# Antibody Fv substitutions against a methyltransferase DNA binding domain-containing protein

The target was the methylated-DNA-[protein]-cysteine S-methyltransferase DNA binding domain-containing protein from Pseudomonadota.

Target sequence: MTTEEWHIRAERMITDCIGQGRCITYADLAEAACIPAPHRIHQLTIWLEDLMERDHGLGQPLRAAVVVSRTSGIPARGFFEKLDALGPEDDADPATRHQRLLAQLIPG

Starting Fv, numbered sequentially along each chain: VH: EVQLVQSGAEVKKPGSSVKVSCKASGGNFSRSYFSWVRQAPGQGLEWMGAITLLFRKTNYAQKFQGRVTITADESTSTAYMELSSLRSEDTAVYYCARSIRTPFTLHYWGQGTLVTVSS VL: NFMLTQPHSVSESPGKTVTISCTRSSGNIGYKFVQWYQQRPGSAPTTVIYEDSNRPSGVPDRFSGSIDSSSNSASLTISGLKTEDEADYYCQSGDSSKGTLVFGGGTKLTVL

Predicted structure:
């Protein structure tokens, strides 16, 4: 499976999750997108950070917010590092920040 | 391999300005973050500010707000830091540092530029 | 605003292990990554730990980083000390409320 093909599948899966009002874990997304070994989660996190840059540059909600860690139920710390880099000044805890981002993606 | 090469030492008078350059090689310049960090003699490291090239966004430490300007020239792969209204307490070694993916992890450091402010 | 507090100095003999602490004054240290920088006398800093516990290429595995949420602190541990480890060490983290970086005050490691 080529890198370009799994990007398309991952983006499609994220779109589906948003439409269903659901989150997906990093592991489940990596499996569903058929990301080639090795370092599947690392490849996914790089691409998700690039997706954040793209969405931010277009003035759109950050779709990567639906991808969460299984243990915490919120995105990994790398997501919040990138979020801070994109510019929102926000001293709320990560869970509160996450809920605000999900509200922009998943109406109601 | 990522390298950062800074401009040479400078001696400045109080009230003047200094502009230090940081030539980057390796990596993707336009997707990098550049921080400027200074160190006064015998003192610790002090972050001054950073530029996010992808969005042309700058963040400055409040202490330097209004006196520091951080810019970059993509055509020469060079980042710049200009500090105005120099005082003797600005005597320090000025480092550029390059971050990958966010400005909060300083992966690569330049060799430093000594700026001496004296009458 | 927060501070990162480090001991001013530590010392230990070659071959032994030293731990340098870095305590965050407010906010949860586990919410932002911690970096460690080594600065030998007369030299620019170099990165020895990034994102809490990762080593850049070329940094020996005797350097390790860890986070202790209960004490709101990070630690740099250097085992098998060598004389070339004698340096100043700085921890660093980010400030989400301002988009800025904060350094610890630095720790001078002496290898006796």

All structures and binding effects described here, however plausible, were computed rather than measured.

## Heavy-chain CDR-H2 and light-chain CDR-L3

The first candidate combined heavy-chain F55->K with light-chain S96->A. Of the two, the parent (here the starting Fv) and this candidate, the better predicted binder was by far the parent. Heavy-chain F55 had rested against target E53, H56 and L86, and light-chain S96 had hydrogen-bonded to target D84. The candidate could not be placed reliably on the target. Lysine may have been a poor replacement for a ring lying against leucine, and alanine has no hydroxyl to offer, but the effects were not separated.

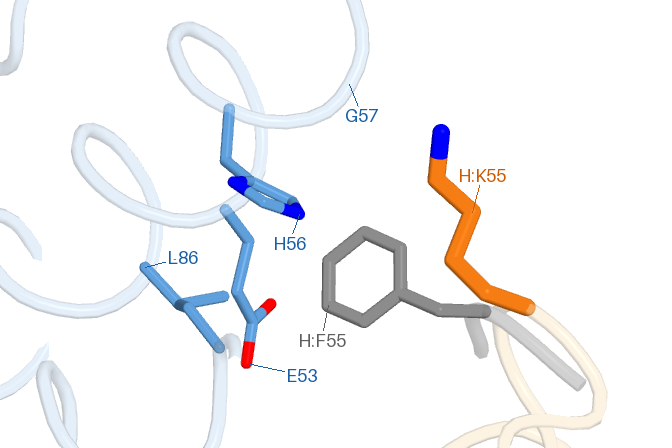
Heavy-chain F55->K overlaid on the parent's pose, with the old side chain in gray, the new one in orange and target E53, H56, G57 and L86 in blue. Throughout, dashed lines are the polar contacts of just the one model drawn; the text follows the consensus of the predictions, so the two can differ.

## Heavy-chain CDR-H3 and the light-chain loops

The candidate carrying heavy-chain I100->G and T105->K with light-chain Y31->W was predicted to bind the target better. Heavy-chain K105 formed a salt bridge with target E81, where threonine had made no steady contact. Light-chain W31 lay against target D93 and P94 as tyrosine had, while heavy-chain position 100 stayed out of steady contact.

Elsewhere, heavy-chain T102 gained a hydrogen bond to target E81, and heavy-chain R101 gained a salt bridge with target E53 while approaching the like charge of target K82. Heavy-chain Y33 lost its hydrogen bond to target K82, and light-chain K32 and F33 lost their polar contacts with target E81. The new charge pair and the broader ring may both have helped. This candidate became the parent.

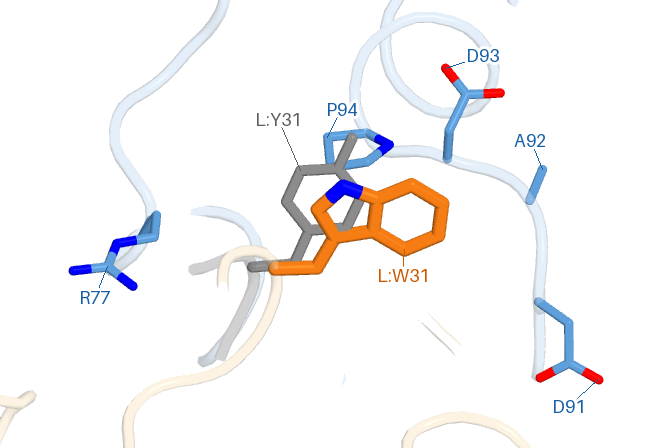
Light-chain Y31->W beside target R77, D91, A92, D93 and P94.

Next came heavy-chain R101->G with light-chain G30->D and S96->W, which greatly worsened predicted binding. Heavy-chain R101 had formed salt bridges with target E49, D50 and E53 and a backbone hydrogen bond to target K82. The light-chain G30 backbone had bonded to target R77, and light-chain S96 had sat against target D84. No dependable pose emerged. Removing a positive charge from the acidic cluster was a likely cost, although either enlarged light-chain residue could also have crowded the interface.

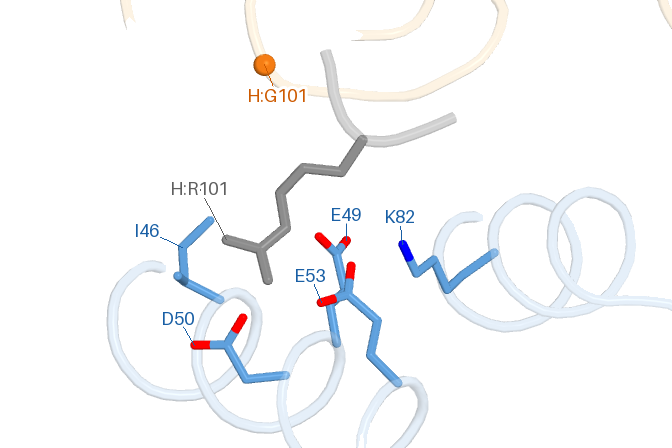
Heavy-chain R101->G overlaid on the parent's pose, with target I46, E49, D50, E53 and K82.

For heavy-chain K105->T with light-chain W31->N, predicted affinity was lower than the parent's. The salt bridge to target E81 disappeared, and the Fv adopted a different pose in which light-chain N31 only grazed target R12, whereas tryptophan had covered target D93 and P94. This suggested that the lysine, the aromatic ring or both helped to orient the Fv.

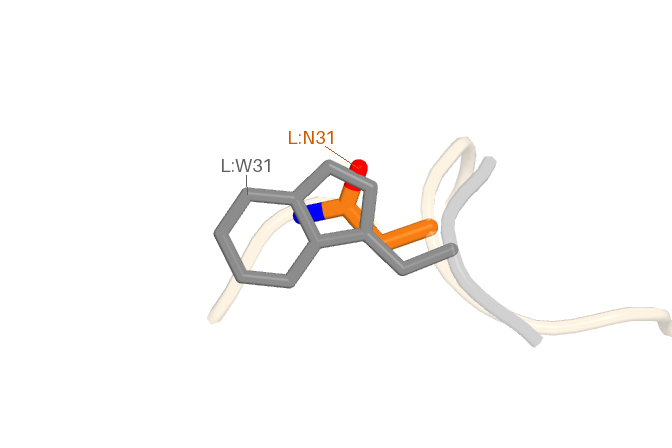
Light-chain W31->N with the parent laid onto the new pose and no target residue near enough to draw.

With light-chain G94->Y and K98->R, the Fv's modelled hold on the target was stronger. Light-chain Y94 packed against target D84, which glycine had not engaged, while position 98 only brushed target E89 with either side chain. Heavy-chain R101 also shifted, meeting target I46, giving up its salt bridge with target E53 and leaving the like charge of target K82. The added tyrosine surface was the more evident explanation, though it was not tested alone. Both substitutions were carried forward.

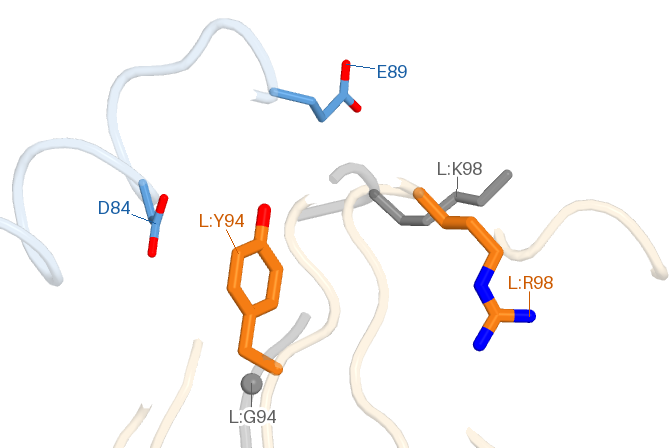
Light-chain G94->Y and K98->R with target D84 and E89.

## Contacts along the target's helices

Between the parent and a candidate with heavy-chain L54->Q and K57->Y plus light-chain F33->R, the predictions strongly favored the parent. Heavy-chain L54 had packed against target E53, heavy-chain K57 had skimmed target L86 and G87, and light-chain F33 had lain against target R77 and E81. The candidate's position on the target was uncertain. An arginine beside target R77 could have introduced repulsion while removing aromatic packing, though the heavy-chain substitutions may have contributed.

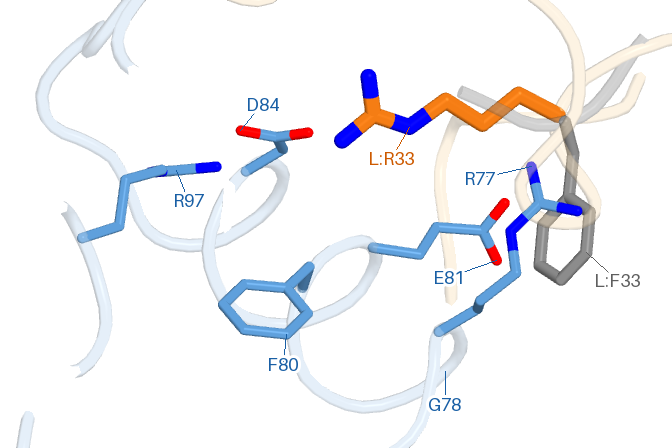
Light-chain F33->R overlaid on the parent's pose, with target R77, G78, F80, E81, D84 and R97.

The candidate with heavy-chain R101->Y and F104->I and light-chain S97->Y was predicted to bind far worse. In the parent, heavy-chain R101 paired with target E49 and D50, heavy-chain F104 covered target E81, D84 and A85, and light-chain S97 touched target D91. No convincing complex was obtained. Tyrosine cannot replace arginine's charge, and branched isoleucine may have fitted the helix surface less well than a flat ring.

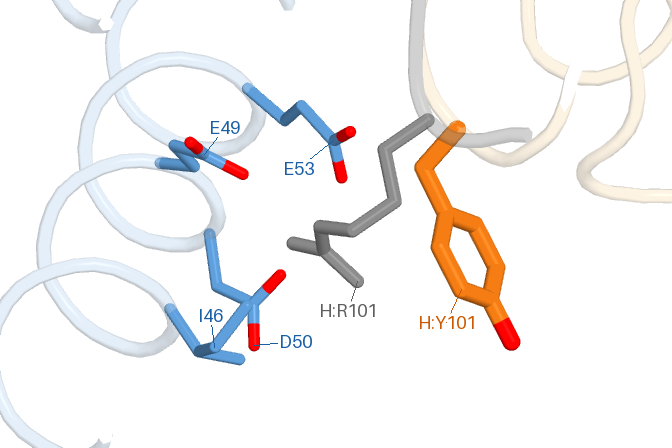
Heavy-chain R101->Y overlaid on the parent's pose, with target I46, E49, D50 and E53.

Light-chain K32->L was then paired with light-chain S97->A, a combination that sharply reduced predicted binding. Light-chain K32 had made a salt bridge with target D84 and a backbone hydrogen bond to target R77, despite lying near the positive target R97. Light-chain S97 had contacted target D91. The candidate had no reliable pose. Any relief of repulsion was apparently outweighed by the loss of the salt bridge, the serine or both.

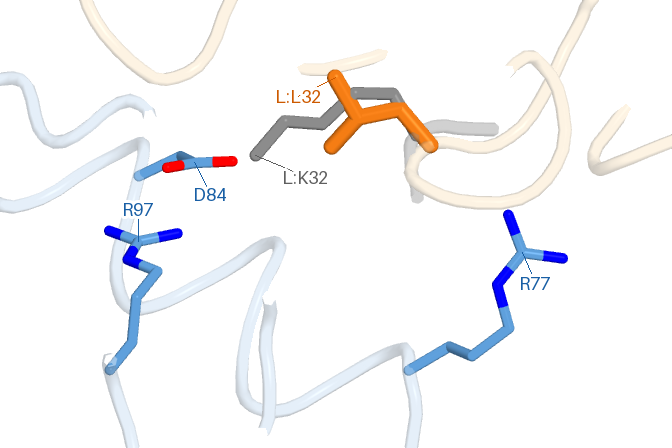
Light-chain K32->L overlaid on the parent's pose, with target R77, D84 and R97.

For light-chain F33->V, Y94->L and G99->A together, computed affinity fell far below the parent's. The light-chain F33 ring had met target R77 and E81, light-chain Y94 had met target D84, and light-chain G99 had only just reached target E89. The Fv was no longer placed with confidence. Smaller aliphatic residues may have failed to fill the space of the rings, and replacing glycine could have altered the loop.

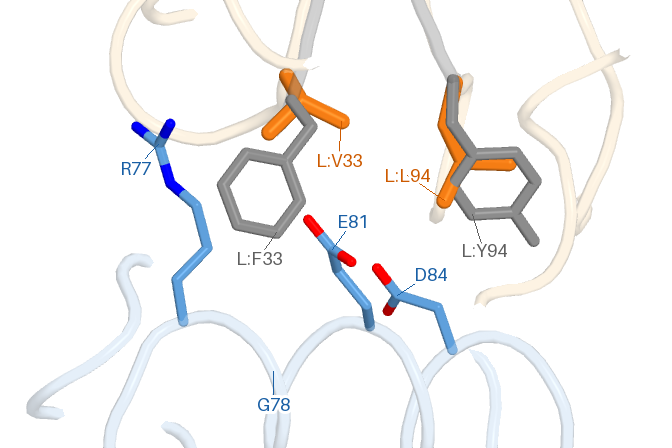
Light-chain F33->V and Y94->L with target R77, G78, E81 and D84.

## Charged patches and the target's acidic loop

With heavy-chain R101->N and light-chain D52->W and S97->R, the predicted hold on the target was much weaker. These substitutions removed the charges that had linked heavy-chain R101 to target E49 and D50 and light-chain D52 to target R77, and put a long side chain where serine had touched target D91. No trustworthy pose resulted, plausibly because charge pairing was lost on both chains at once.

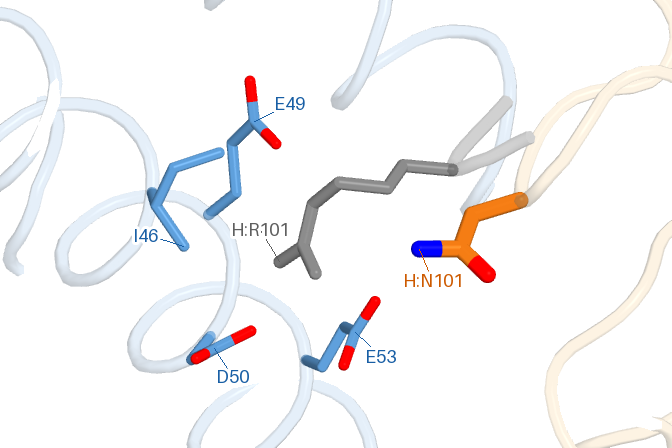
Heavy-chain R101->N overlaid on the parent's pose, with target I46, E49, D50 and E53.

Of the parent and the candidate combining heavy-chain R101->D with light-chain L101->Y, the parent was expected to bind far better. Aspartate put a negative charge where arginine had paired with target E49 and D50 and packed against target I46, and the binding mode became uncertain. Light-chain L101 had made no steady target contact, so charge reversal was the simplest explanation, although a bulky tyrosine could have disturbed the Fv internally.

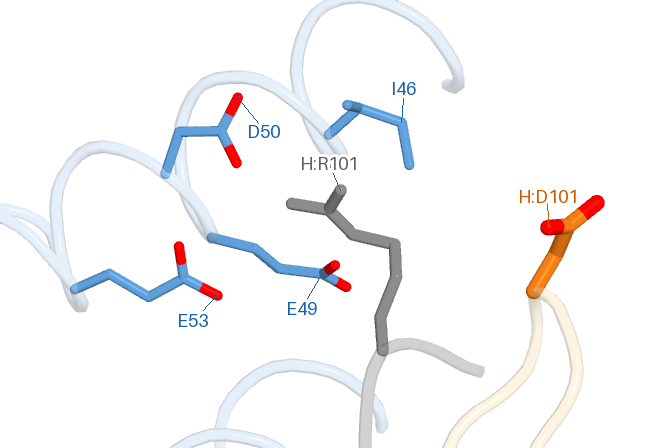
Heavy-chain R101->D overlaid on the parent's pose, with target I46, E49, D50 and E53.

The light-chain D52->Y and S97->R candidate was predicted to bind worse. Light-chain Y52 packed against target R77 but could not keep the aspartate's salt bridge. The arginine at light-chain position 97 retained contact with target D91 and added a salt bridge to it. The new charge pair seemingly did not repay the old one, perhaps because a bridge to a loop is worth less than one to a more rigid helix.

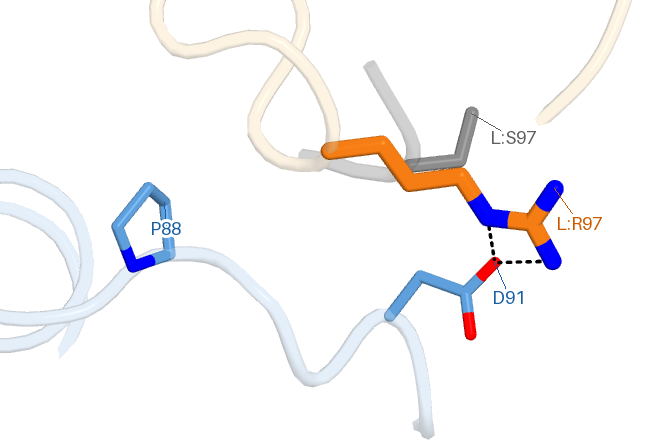
Light-chain S97->R with target P88 and D91.

For heavy-chain R101->H with light-chain W31->D, predicted affinity was far lower than the parent's. Histidine is shorter than arginine and mostly neutral, so it was unlikely to sustain the salt bridges with target E49 and D50. Aspartate replaced the ring lying on target D93 and P94 with a charge that this acidic loop would be expected to repel. No well-defined complex was available to check either inference.

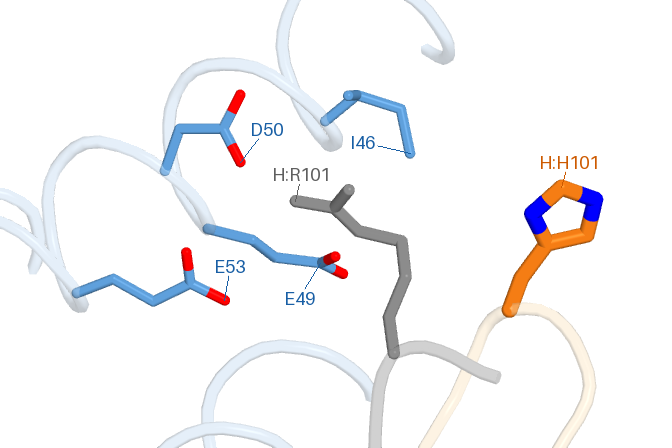
Heavy-chain R101->H overlaid on the parent's pose, with target I46, E49, D50 and E53.

With light-chain W31->Y, Y94->G and R98->K, which restored the starting light chain, the modelled hold was much weaker. Light-chain Y31 still lay against target D93 and P94, but light-chain G94 lost the packing against target D84, and light-chain K98 lost the marginal contact with target E89. The result supported the earlier light-chain substitutions as a group, with the clearest change in contacts at position 94.

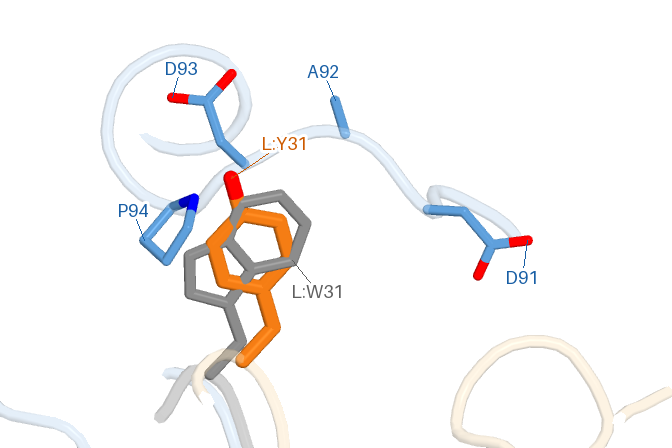
Light-chain W31->Y with target D91, A92, D93 and P94.

## The interface periphery and CDR-L3

The next pairing was heavy-chain R56->G with light-chain L101->V, which improved predicted binding. Neither position made steady contact with the target before or after, so direct contacts did not explain the result. Elsewhere, heavy-chain K57 gained a hydrogen bond to the backbone of target A85, heavy-chain R101 regained its salt bridge with target E53, and light-chain W31 extended onto target A92. Light-chain E51 was no longer close to the like charge of target E81.

Against these gains, heavy-chain F55 lost contact with target H56, as did light-chain F33 with target E81. The smaller residues may have let the loops settle differently. Both substitutions were kept in the new parent.

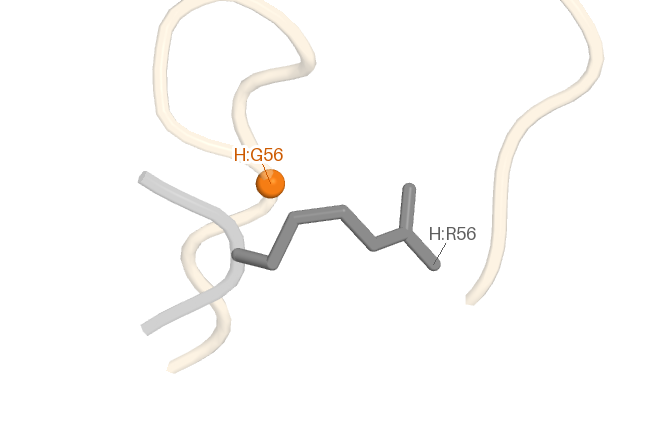
Heavy-chain R56->G, with no target residue near enough to draw.

Between this parent and the light-chain S96->I and S97->N candidate, the better predicted binder was the parent. Both serines had made backbone-to-backbone hydrogen bonds with target E89, and the light-chain S96 side chain had also bonded to that backbone. Isoleucine packed against target D84, D90 and D91 without those bonds, and asparagine scarcely reached target E89. Heavy-chain K57 also lost its hydrogen bond to the backbone of target L86. Added bulk appeared to be a poor exchange for close polar pairing with this loop.

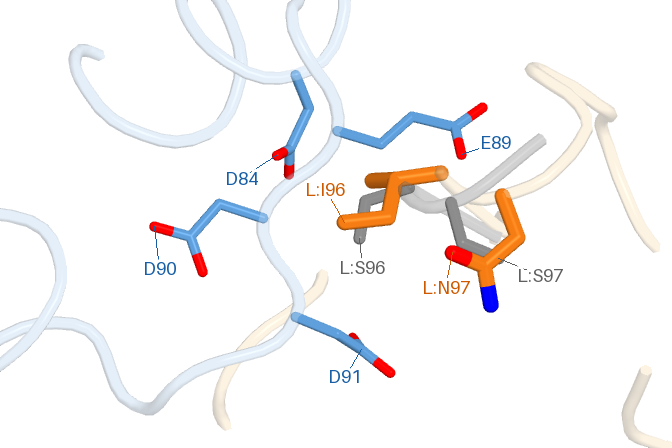
Light-chain S96->I and S97->N with target D84, E89, D90 and D91.

## Aromatic contacts on both chains

The candidate with heavy-chain F104->D and light-chain F33->E was predicted to bind far worse. Heavy-chain F104 had covered target E81, D84 and A85, and light-chain F33 had rested against target R77. No credible pose was found. Both rings were gone, and the new carboxylates would probably have been repelled by target E81 and D84, whatever attraction target R77 offered.

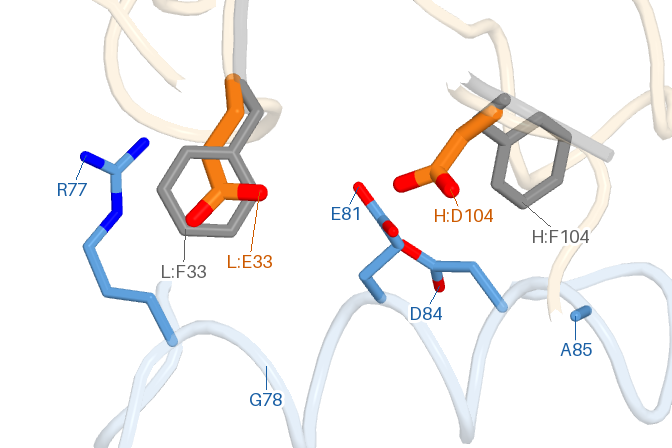
Heavy-chain F104->D and light-chain F33->E overlaid on the parent's pose, with target R77, G78, E81, D84 and A85.

With heavy-chain F55->Y and light-chain W31->N, the computed hold on the target was weaker. Heavy-chain Y55 kept contact with target E53 but lost target L86. Light-chain N31 hydrogen-bonded to target D93 and still touched target P94, but lacked tryptophan's packing against target A92 and D93. The new hydrogen bond apparently did not offset the reduced packing at these positions.

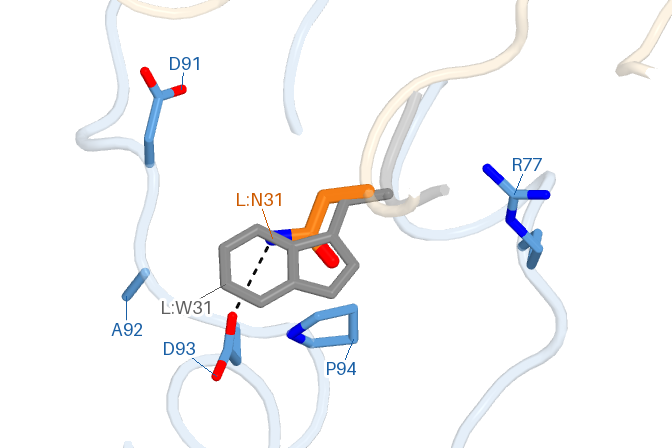
Light-chain W31->N with target R77, D91, A92, D93 and P94.

## The whole interface

The best design carried heavy-chain R56->G, I100->G and T105->K and light-chain Y31->W, G94->Y, K98->R and L101->V. It was predicted to bind far better than the starting Fv, and its interface was modelled with confidence.

Final Fv: VH: EVQLVQSGAEVKKPGSSVKVSCKASGGNFSRSYFSWVRQAPGQGLEWMGAITLLFGKTNYAQKFQGRVTITADESTSTAYMELSSLRSEDTAVYYCARSGRTPFKLHYWGQGTLVTVSS VL: NFMLTQPHSVSESPGKTVTISCTRSSGNIGWKFVQWYQQRPGSAPTTVIYEDSNRPSGVPDRFSGSIDSSSNSASLTISGLKTEDEADYYCQSYDSSRGTVVFGGGTKLTVL

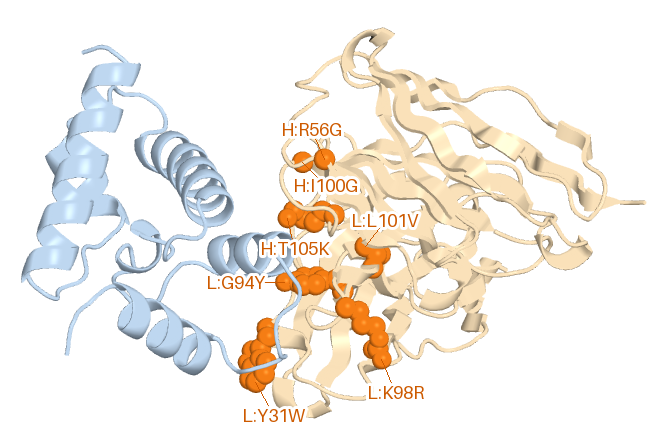
The final complex, with the target in pale blue, the Fv in pale orange and side chains that differ from the start as orange spheres.

On this largely acidic surface, the predictions favored long, positive side chains: heavy-chain R31 and R101 at the cluster of target E49, D50 and E53, heavy-chain K105 at target E81, light-chain K32 at target D84 and D91, and light-chain R24 at target D91. Every candidate that replaced heavy-chain R101 fared far worse, although each carried other substitutions. The basic target R77 was met by an acid, light-chain D52, and a ring, light-chain F33.

The predictions also favored aromatic packing, with heavy-chain F55 against target L86, heavy-chain F104 and light-chain Y94 over target E81 and D84, and light-chain W31 across target A92 to P94. Small serines at light-chain positions 96 and 97 suited backbone pairing with target E89, and smaller residues at heavy-chain position 56 and light-chain position 101 were jointly favored without steady target contact.

Because substitutions were always made in groups, these individual preferences remained inferences. Taken together, the predictions argued against adding acids opposite the acidic patches, replacing interface rings with smaller or charged side chains, and trading established salt bridges or backbone hydrogen bonds for bulk.